Mutating a minibinder against a bacterial glycosyl hydrolase

Our starting design was a 64-residue minibinder that lay against a bacterial glycosyl hydrolase with a short strand and a helix. The structures and binding changes described here all came from computation, and none was measured in the lab.

The target sequence: MTWREIPWPLKAVPGQAGHLWFVSTQGLYRSTDGGARFTRIDGGVQVDQLDLGAPPPGKAHPALFAIGRKDGVRAIWRSDDEGKSWVRVNDGRHEYGRRFRCLAADMRVYGRVYVGTDGRGIVYGEPS

The starting binder: SNNWRPAISNEATAGMSIEQLIKYVRAQPSKAFKIAVIKTYRLLIPSEEVKAQGREFLDEVERQ

Predicted structure:
Amino acid sequence: MTWREIPWPLKAVPGQAGHLWFVSTQGLYRSTDGGARFTRIDGGVQVDQLDLGAPPPGKAHPALFAIGRKDGVRAIWRSDDEGKSWVRVNDGRHEYGRRFRCLAADMRVYGRVYVGTDGRGIVYGEPS
Amino acid sequence: SNNWRPAISNEATAGMSIEQLIKYVRAQPSKAFKIAVIKTYRLLIPSEEVKAQGREFLDEVERQ
């Protein structure tokens, strides 16, 4: 497996030692003890890729952004409650072929996320 | 739904060499945008030499 083909399933939470997010084929997992134990977080989205963005207003934890599927719909999702619930942030006018290559969430501007598309270059979204 | 805007088009990057893309990325102010460009346009190309350079570049950007 080349470096390019290795998924990066593990994300450390900046400023929260021992807090980790892990994406697997079996689900999304969270650790708060440095990876000694992981708990599955099921907010209804089958997460394919995850990134951490700037904390929601008034919160210390990051916003989560995901490429994933819910009710058969592959889309871009945001969670402001540590994966317990998700809102879709790209409506039907912003499908971009649904072949999202990657995402990168902004750690400085809450809600801003860049998405690599297959045919439309890179787009970015911000809350209305 | 978010307000969605183009950040860069495939046409804007067409014809850039790897060196030109790296130079373009280094000039950008947003860390998240840099990471998106690196991952989307595969600055980590299959050749072993470019892979090593691309990996070092991604690591550099992620440390910002």

The binder's strand paired, backbone to backbone, with the target strand running from Ile122 to Glu126. From there the binder's Trp4 reached in among the target's Val89, Asn90, His94, Val115 and Val123. The binder's third helix, with Ala32, Phe33, Ala36 and Val37 along one face, covered a largely hydrophobic target patch around Ala104, Tyr114 and Ile122. Each variant was built on the best design so far, which we call the reference, and compared with it.

Leucine in place of the binder's Pro6 was expected to leave binding as it was. The proline only grazed the target's Ile122, Val123 and Tyr124, and leucine did the same while also brushing Arg120. Neither side chain seemed placed to bury much surface, and the proline stayed.

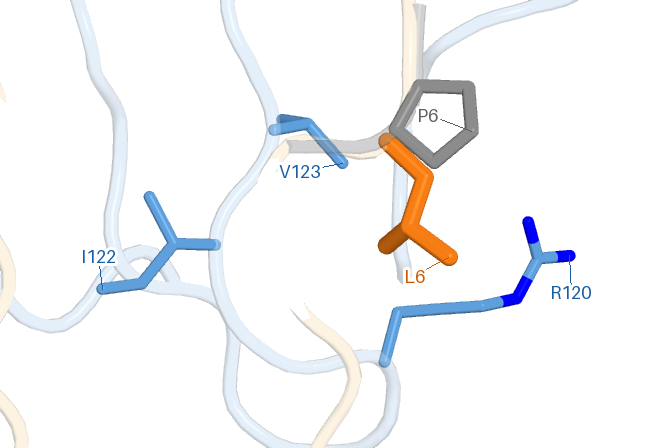
Leucine in place of Pro6 near the target's Arg120, Ile122 and Val123, with the old side chain in gray, the new one in orange and target residues in blue. Dashes in these pictures mark polar contacts in a single prediction; the discussion ignores those that don't recur across predictions.

With glutamate in place of the binder's Thr40, binding was predicted to stay about the same. Threonine rested on the target's Gly116 and Ile122. Glutamate kept those contacts, formed a salt bridge with the target's Arg101 and hydrogen-bonded to the backbone of Asp118. The cost of stripping water from a charged group may have offset these gains, and the mutation was not kept.

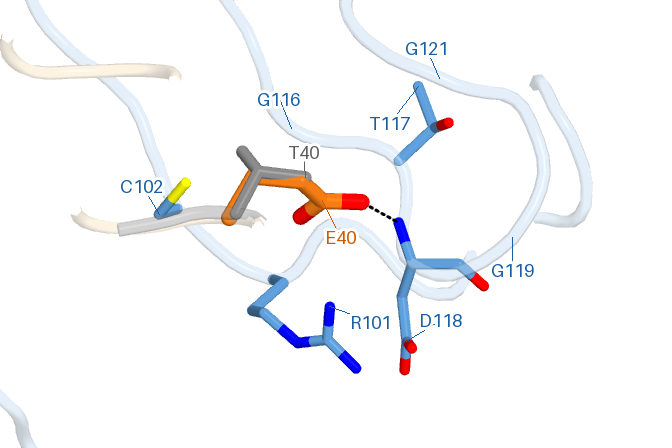
Glutamate in place of Thr40, with the target's Arg101, Gly116, Thr117 and Asp118.

As far as modelled binding went, serine in place of the binder's Asn3 together with isoleucine in place of Trp4 was detrimental. Serine preserved the backbone pairing with the target's Glu126. Isoleucine, however, lost the tryptophan's hydrogen bond to the backbone of the target's Val89, along with its packing on Val115, Tyr124 and Gly125. A smaller side chain with no ring NH seems the likelier cause, although the two mutations were not separated. Both were dropped.

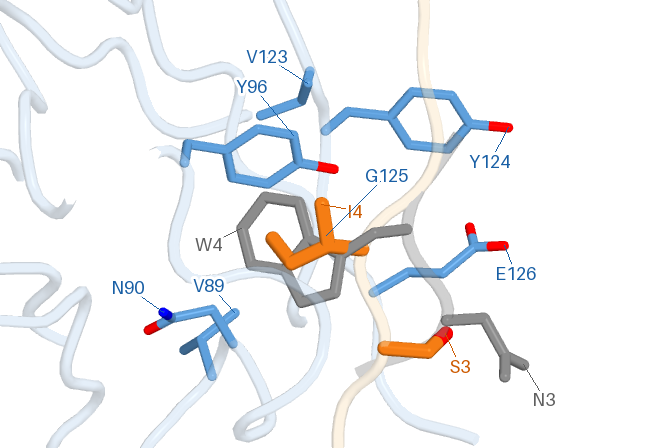
Serine in place of Asn3 and isoleucine in place of Trp4, with the target's Val89, Asn90, Val123 and Glu126.

Tyrosine in place of the binder's Asn3 was likely a wash for predicted binding. The side-chain contact with the target's Ser128 disappeared, but the backbone bond to Glu126 held. Nearby, the binder's Ser1 gave up hydrogen bonds to the target's Val89 and Asp91 and made new ones to Ser128. Position 3 appeared to contribute mainly through its backbone, and asparagine stayed.

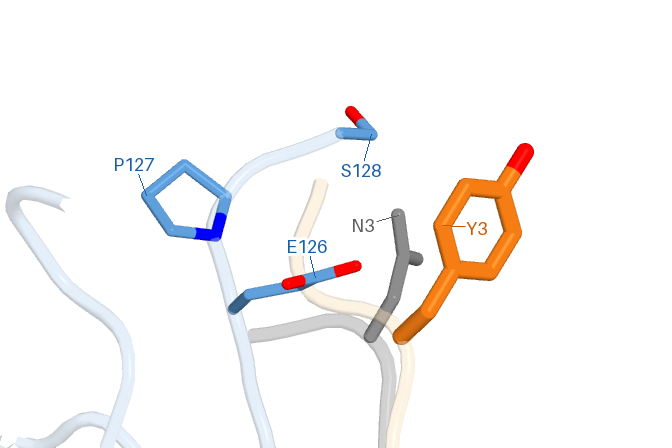
Tyrosine in place of Asn3, beside the target's Glu126, Pro127 and Ser128.

Versus the reference, a variant with tryptophan in place of the binder's Phe33 and serine in place of Val37 was predicted to bind far worse. Phenylalanine had rested on the target's Tyr114, and valine on Ile122. The new complex could not be placed reliably, so there were no contacts to compare. The larger ring may have crowded the patch, or serine may have removed needed hydrophobic surface. The pair was discarded.

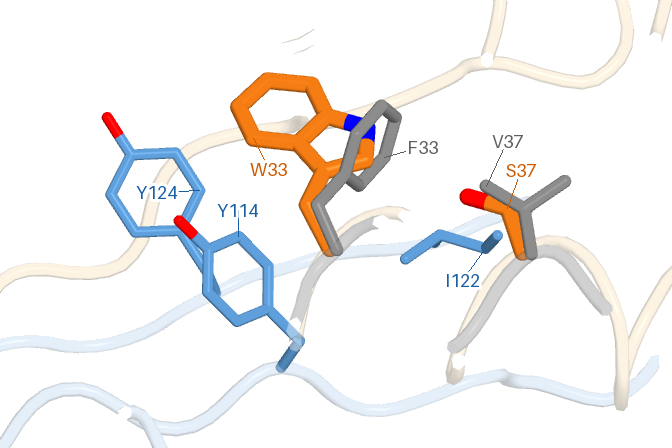
Tryptophan in place of Phe33 and serine in place of Val37, with the target's Tyr114, Ile122 and Tyr124.

Aspartate in place of the binder's Asn10, together with tyrosine in place of Leu43, was expected to improve binding. Aspartate made the same hydrogen bond as asparagine, to the backbone of the target's Gly121, and neither residue at position 43 touched the target consistently. Elsewhere, the binder's Lys39 and Leu58 settled against the target's Trp8. That suggested a small adjustment in how the binder sat, though neither mutation could be credited alone. This variant became the reference.

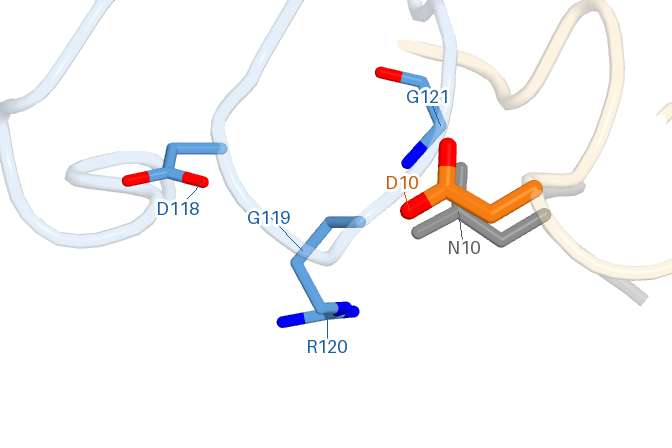
Aspartate in place of Asn10, beside the target's Asp118, Gly119, Arg120 and Gly121.

When asparagine was introduced in place of the binder's Ala32, binding was predicted to weaken sharply. The alanine's methyl group had sat against the target's Asp106 and Tyr114, and with asparagine no dependable arrangement of the complex emerged. There was probably too little room for a larger side chain where the helix met the target. Alanine stayed.

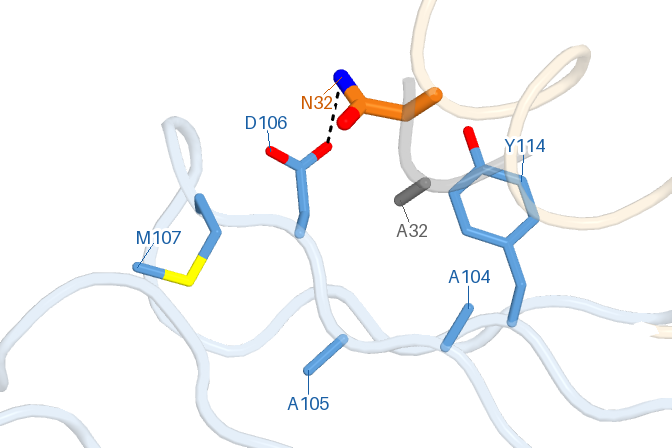
Asparagine in place of Ala32, with the target's Ala104, Asp106 and Tyr114.

For computed binding, lysine in place of the binder's Arg5 was beneficial. Both residues paired with the backbone of the target's Tyr124 and leaned on that residue, and both carry a positive charge. A few contacts elsewhere were lost, including that of the binder's Thr40 with the target's Gly116, so the contacts did not explain the gain. Lysine was carried into the new reference.

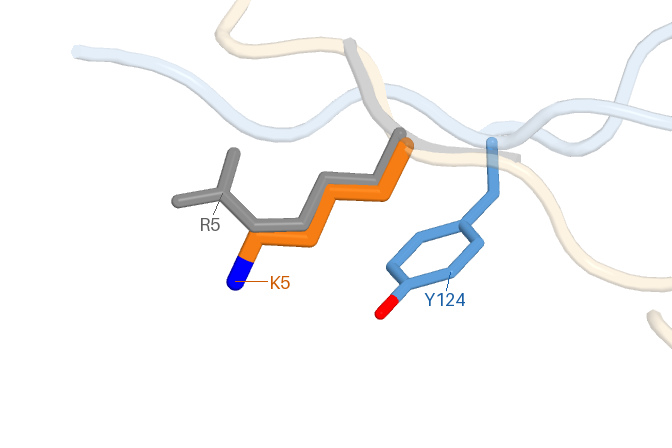
Lysine in place of Arg5, next to the target's Tyr124.

Glutamine in place of the binder's Thr40 was likely an improvement in modelled binding. In this reference, threonine touched only the target's Ile122. Glutamine also reached Gly116 and hydrogen-bonded to the backbone of Thr117, while the binder's Asp10 gained a bond to the backbone of the target's Gly119. A neutral amide may have offered the reach of glutamate without the cost of burying a charge, although the two were tried in different backgrounds. The reference now took on Gln40.

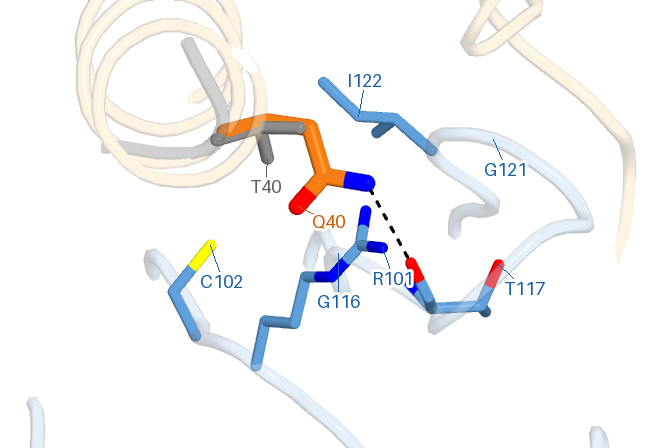
Glutamine in place of Thr40, with the target's Gly116, Thr117 and Ile122.

Against that reference, a variant with asparagine back in place of the binder's Asp10 was predicted to bind about equally well. By now the aspartate had a salt bridge with the target's Arg101 as well as its bond to Gly119. Asparagine traded both for a hydrogen bond to the backbone of the target's Asp118. The charge thus seemed dispensable here, as long as a polar group could meet the loop. Aspartate remained.

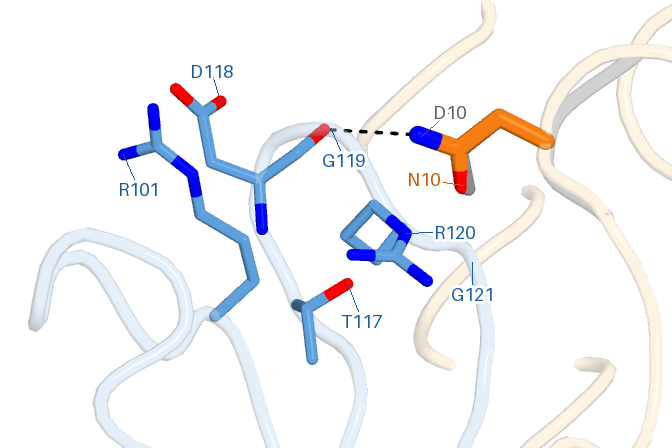
Asparagine in place of Asp10, with the target's Arg101, Asp118 and Gly119.

Tyrosine in place of the binder's Phe33 was expected to leave binding unchanged. The ring still lay on the target's Tyr114 and now touched Ile122, with which the binder's Ala36 lost contact. The site apparently accepted the added hydroxyl without rewarding it, and phenylalanine stayed.

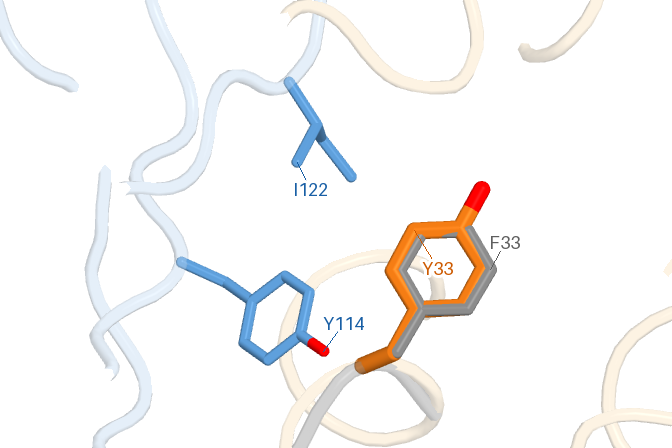
Tyrosine in place of Phe33, with the target's Tyr114 and Ile122.

With aspartate in place of the binder's Pro29, predicted binding stayed about the same. This loop position had no stable contact with the target, and aspartate only skimmed the target's Arg108. The opposite charges were probably too loosely associated to matter, and the mutation was not adopted.

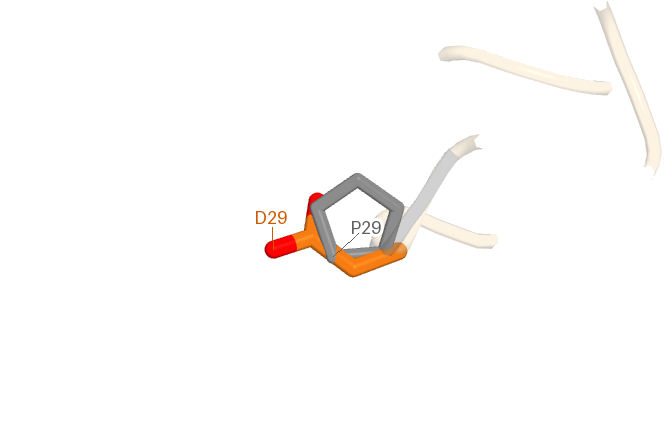
Aspartate in place of Pro29, with no target residue close enough to be drawn.

Where computed binding was concerned, phenylalanine in place of the binder's Lys39 was detrimental. The lysine lay close to the target's Lys11, a like charge, but it also packed against the target's Trp8 and Cys102 and hydrogen-bonded to the backbone of Leu103. Phenylalanine kept Cys102 and reached the target's Trp3, while losing Trp8 and the hydrogen bond. Those contacts were apparently worth more than relief from the repulsion, so lysine stayed.

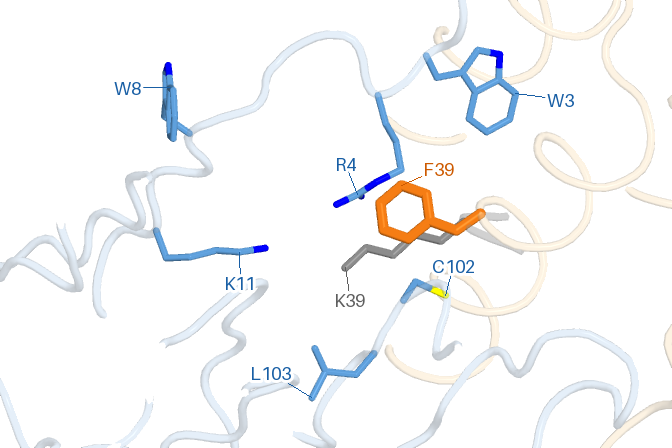
Phenylalanine in place of Lys39, with the target's Trp3, Trp8, Lys11, Cys102 and Leu103.

Tyrosine in place of the binder's Arg55 was likely a wash, by the prediction. Arginine, on the fourth helix, had only brushed the target's Trp8, and tyrosine found no lasting contact. With little to lose and nothing gained, the reference stood.

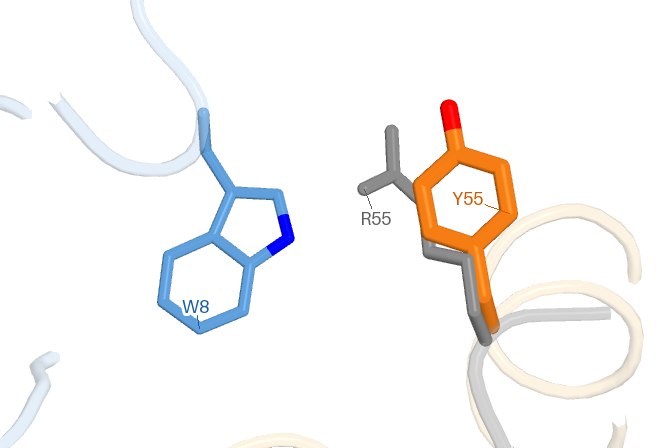
Tyrosine in place of Arg55, near the target's Trp8.

Versus the reference, a variant with arginine in place of the binder's Lys39 and proline in place of Leu58 was predicted to bind far worse. Arginine kept the lysine's contacts and added a salt bridge with the target's Asp51. Proline lost the leucine's packing on the target's Trp8, and the binder's Asp10 and Tyr43 lost interactions with the target's Arg101. Proline lacks the backbone NH that a helix relies on, which made it the stronger suspect, but arginine was not tried alone. Neither was kept.

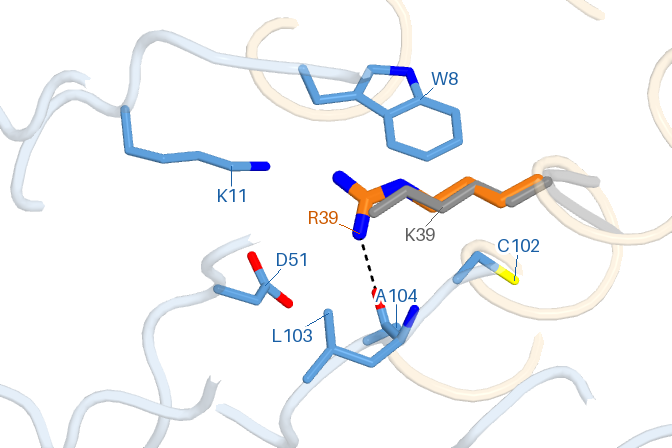
Arginine in place of Lys39, with the target's Trp8, Asp51, Cys102 and Leu103.

Phenylalanine in place of the binder's Leu44 was expected to leave binding much as it was. Leucine just grazed the target's Arg101, whereas phenylalanine packed against it. Aromatic rings can pair well with arginine, but this contact may have been too peripheral to count. Leucine stayed.

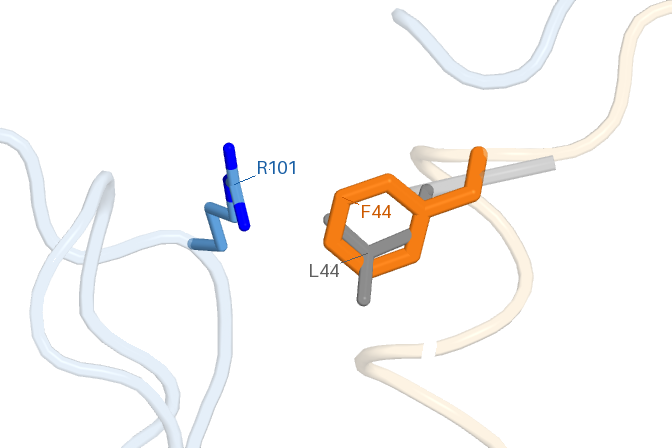
Phenylalanine in place of Leu44, beside the target's Arg101.

When leucine was introduced in place of the binder's Ala32, binding was predicted to weaken greatly. Leucine kept the alanine's contacts with the target's Ala104, Asp106 and Tyr114 and added Ala105 and Arg112. Farther off, however, the binder's Ala7 lost the target's Tyr124, and Asp10 lost its bond to the target's Gly119. Since polar asparagine had also fared badly here, size seemed the common problem, perhaps because extra bulk shifted the helix. Alanine was retained.

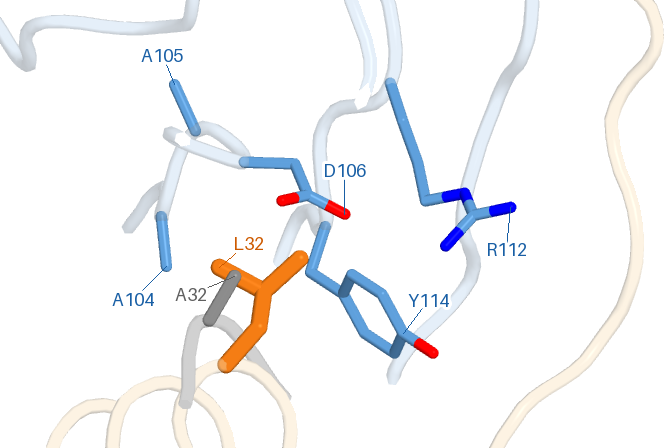
Leucine in place of Ala32, with the target's Ala104, Ala105, Asp106, Arg112 and Tyr114.

The best design overall therefore carried Lys5, Asp10, Gln40 and Tyr43. It was predicted to bind far better than the starting design, with a confidently modelled interface. In this complex the binder's Tyr43, which had no consistent contact when introduced, packed against the target's Trp8 and Arg101 and hydrogen-bonded to the backbone of Arg101.

The final binder: SNNWKPAISDEATAGMSIEQLIKYVRAQPSKAFKIAVIKQYRYLIPSEEVKAQGREFLDEVERQ

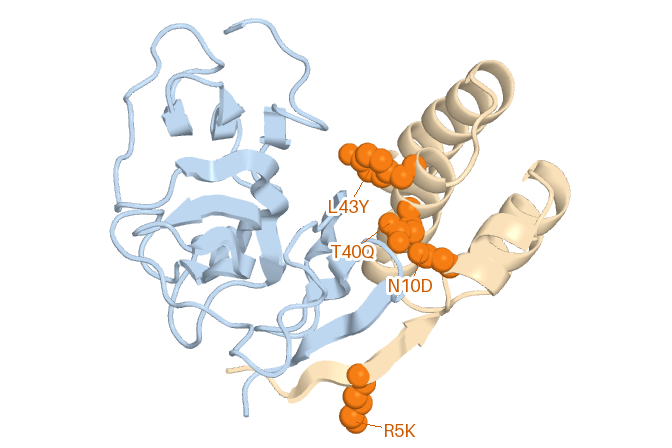
The whole final complex, with the target in pale blue, the binder in pale orange and the side chains that differ from the start as orange spheres.

So what did this target want from a binder? The predictions favored a strand paired with the target's Ile122 to Glu126, with a large aromatic, tryptophan, at binder position 4 and lysine over arginine at position 5. Over the target's Ala104, Tyr114 and Ile122, they favored a close-fitting helix, with alanine at binder position 32, phenylalanine or tyrosine at 33, and the hydrophobic Ala36 and Val37 left in place. They also favored side chains that could hydrogen-bond to the target's backbone: lysine at 39, glutamine at 40, aspartate or asparagine at 10, and tyrosine at 43, though that last was never tested alone.

Binder positions 3, 6, 29, 44 and 55 tolerated the single mutations tried but offered no predicted gain. The predictions argued against extra bulk at 32 and phenylalanine at 39. Less certainly, because these came in pairs, they argued against shrinking Trp4, combining tryptophan at 33 with serine at 37, and putting proline into the fourth helix. An added salt bridge or a wider set of contacts was no guarantee of better predicted binding.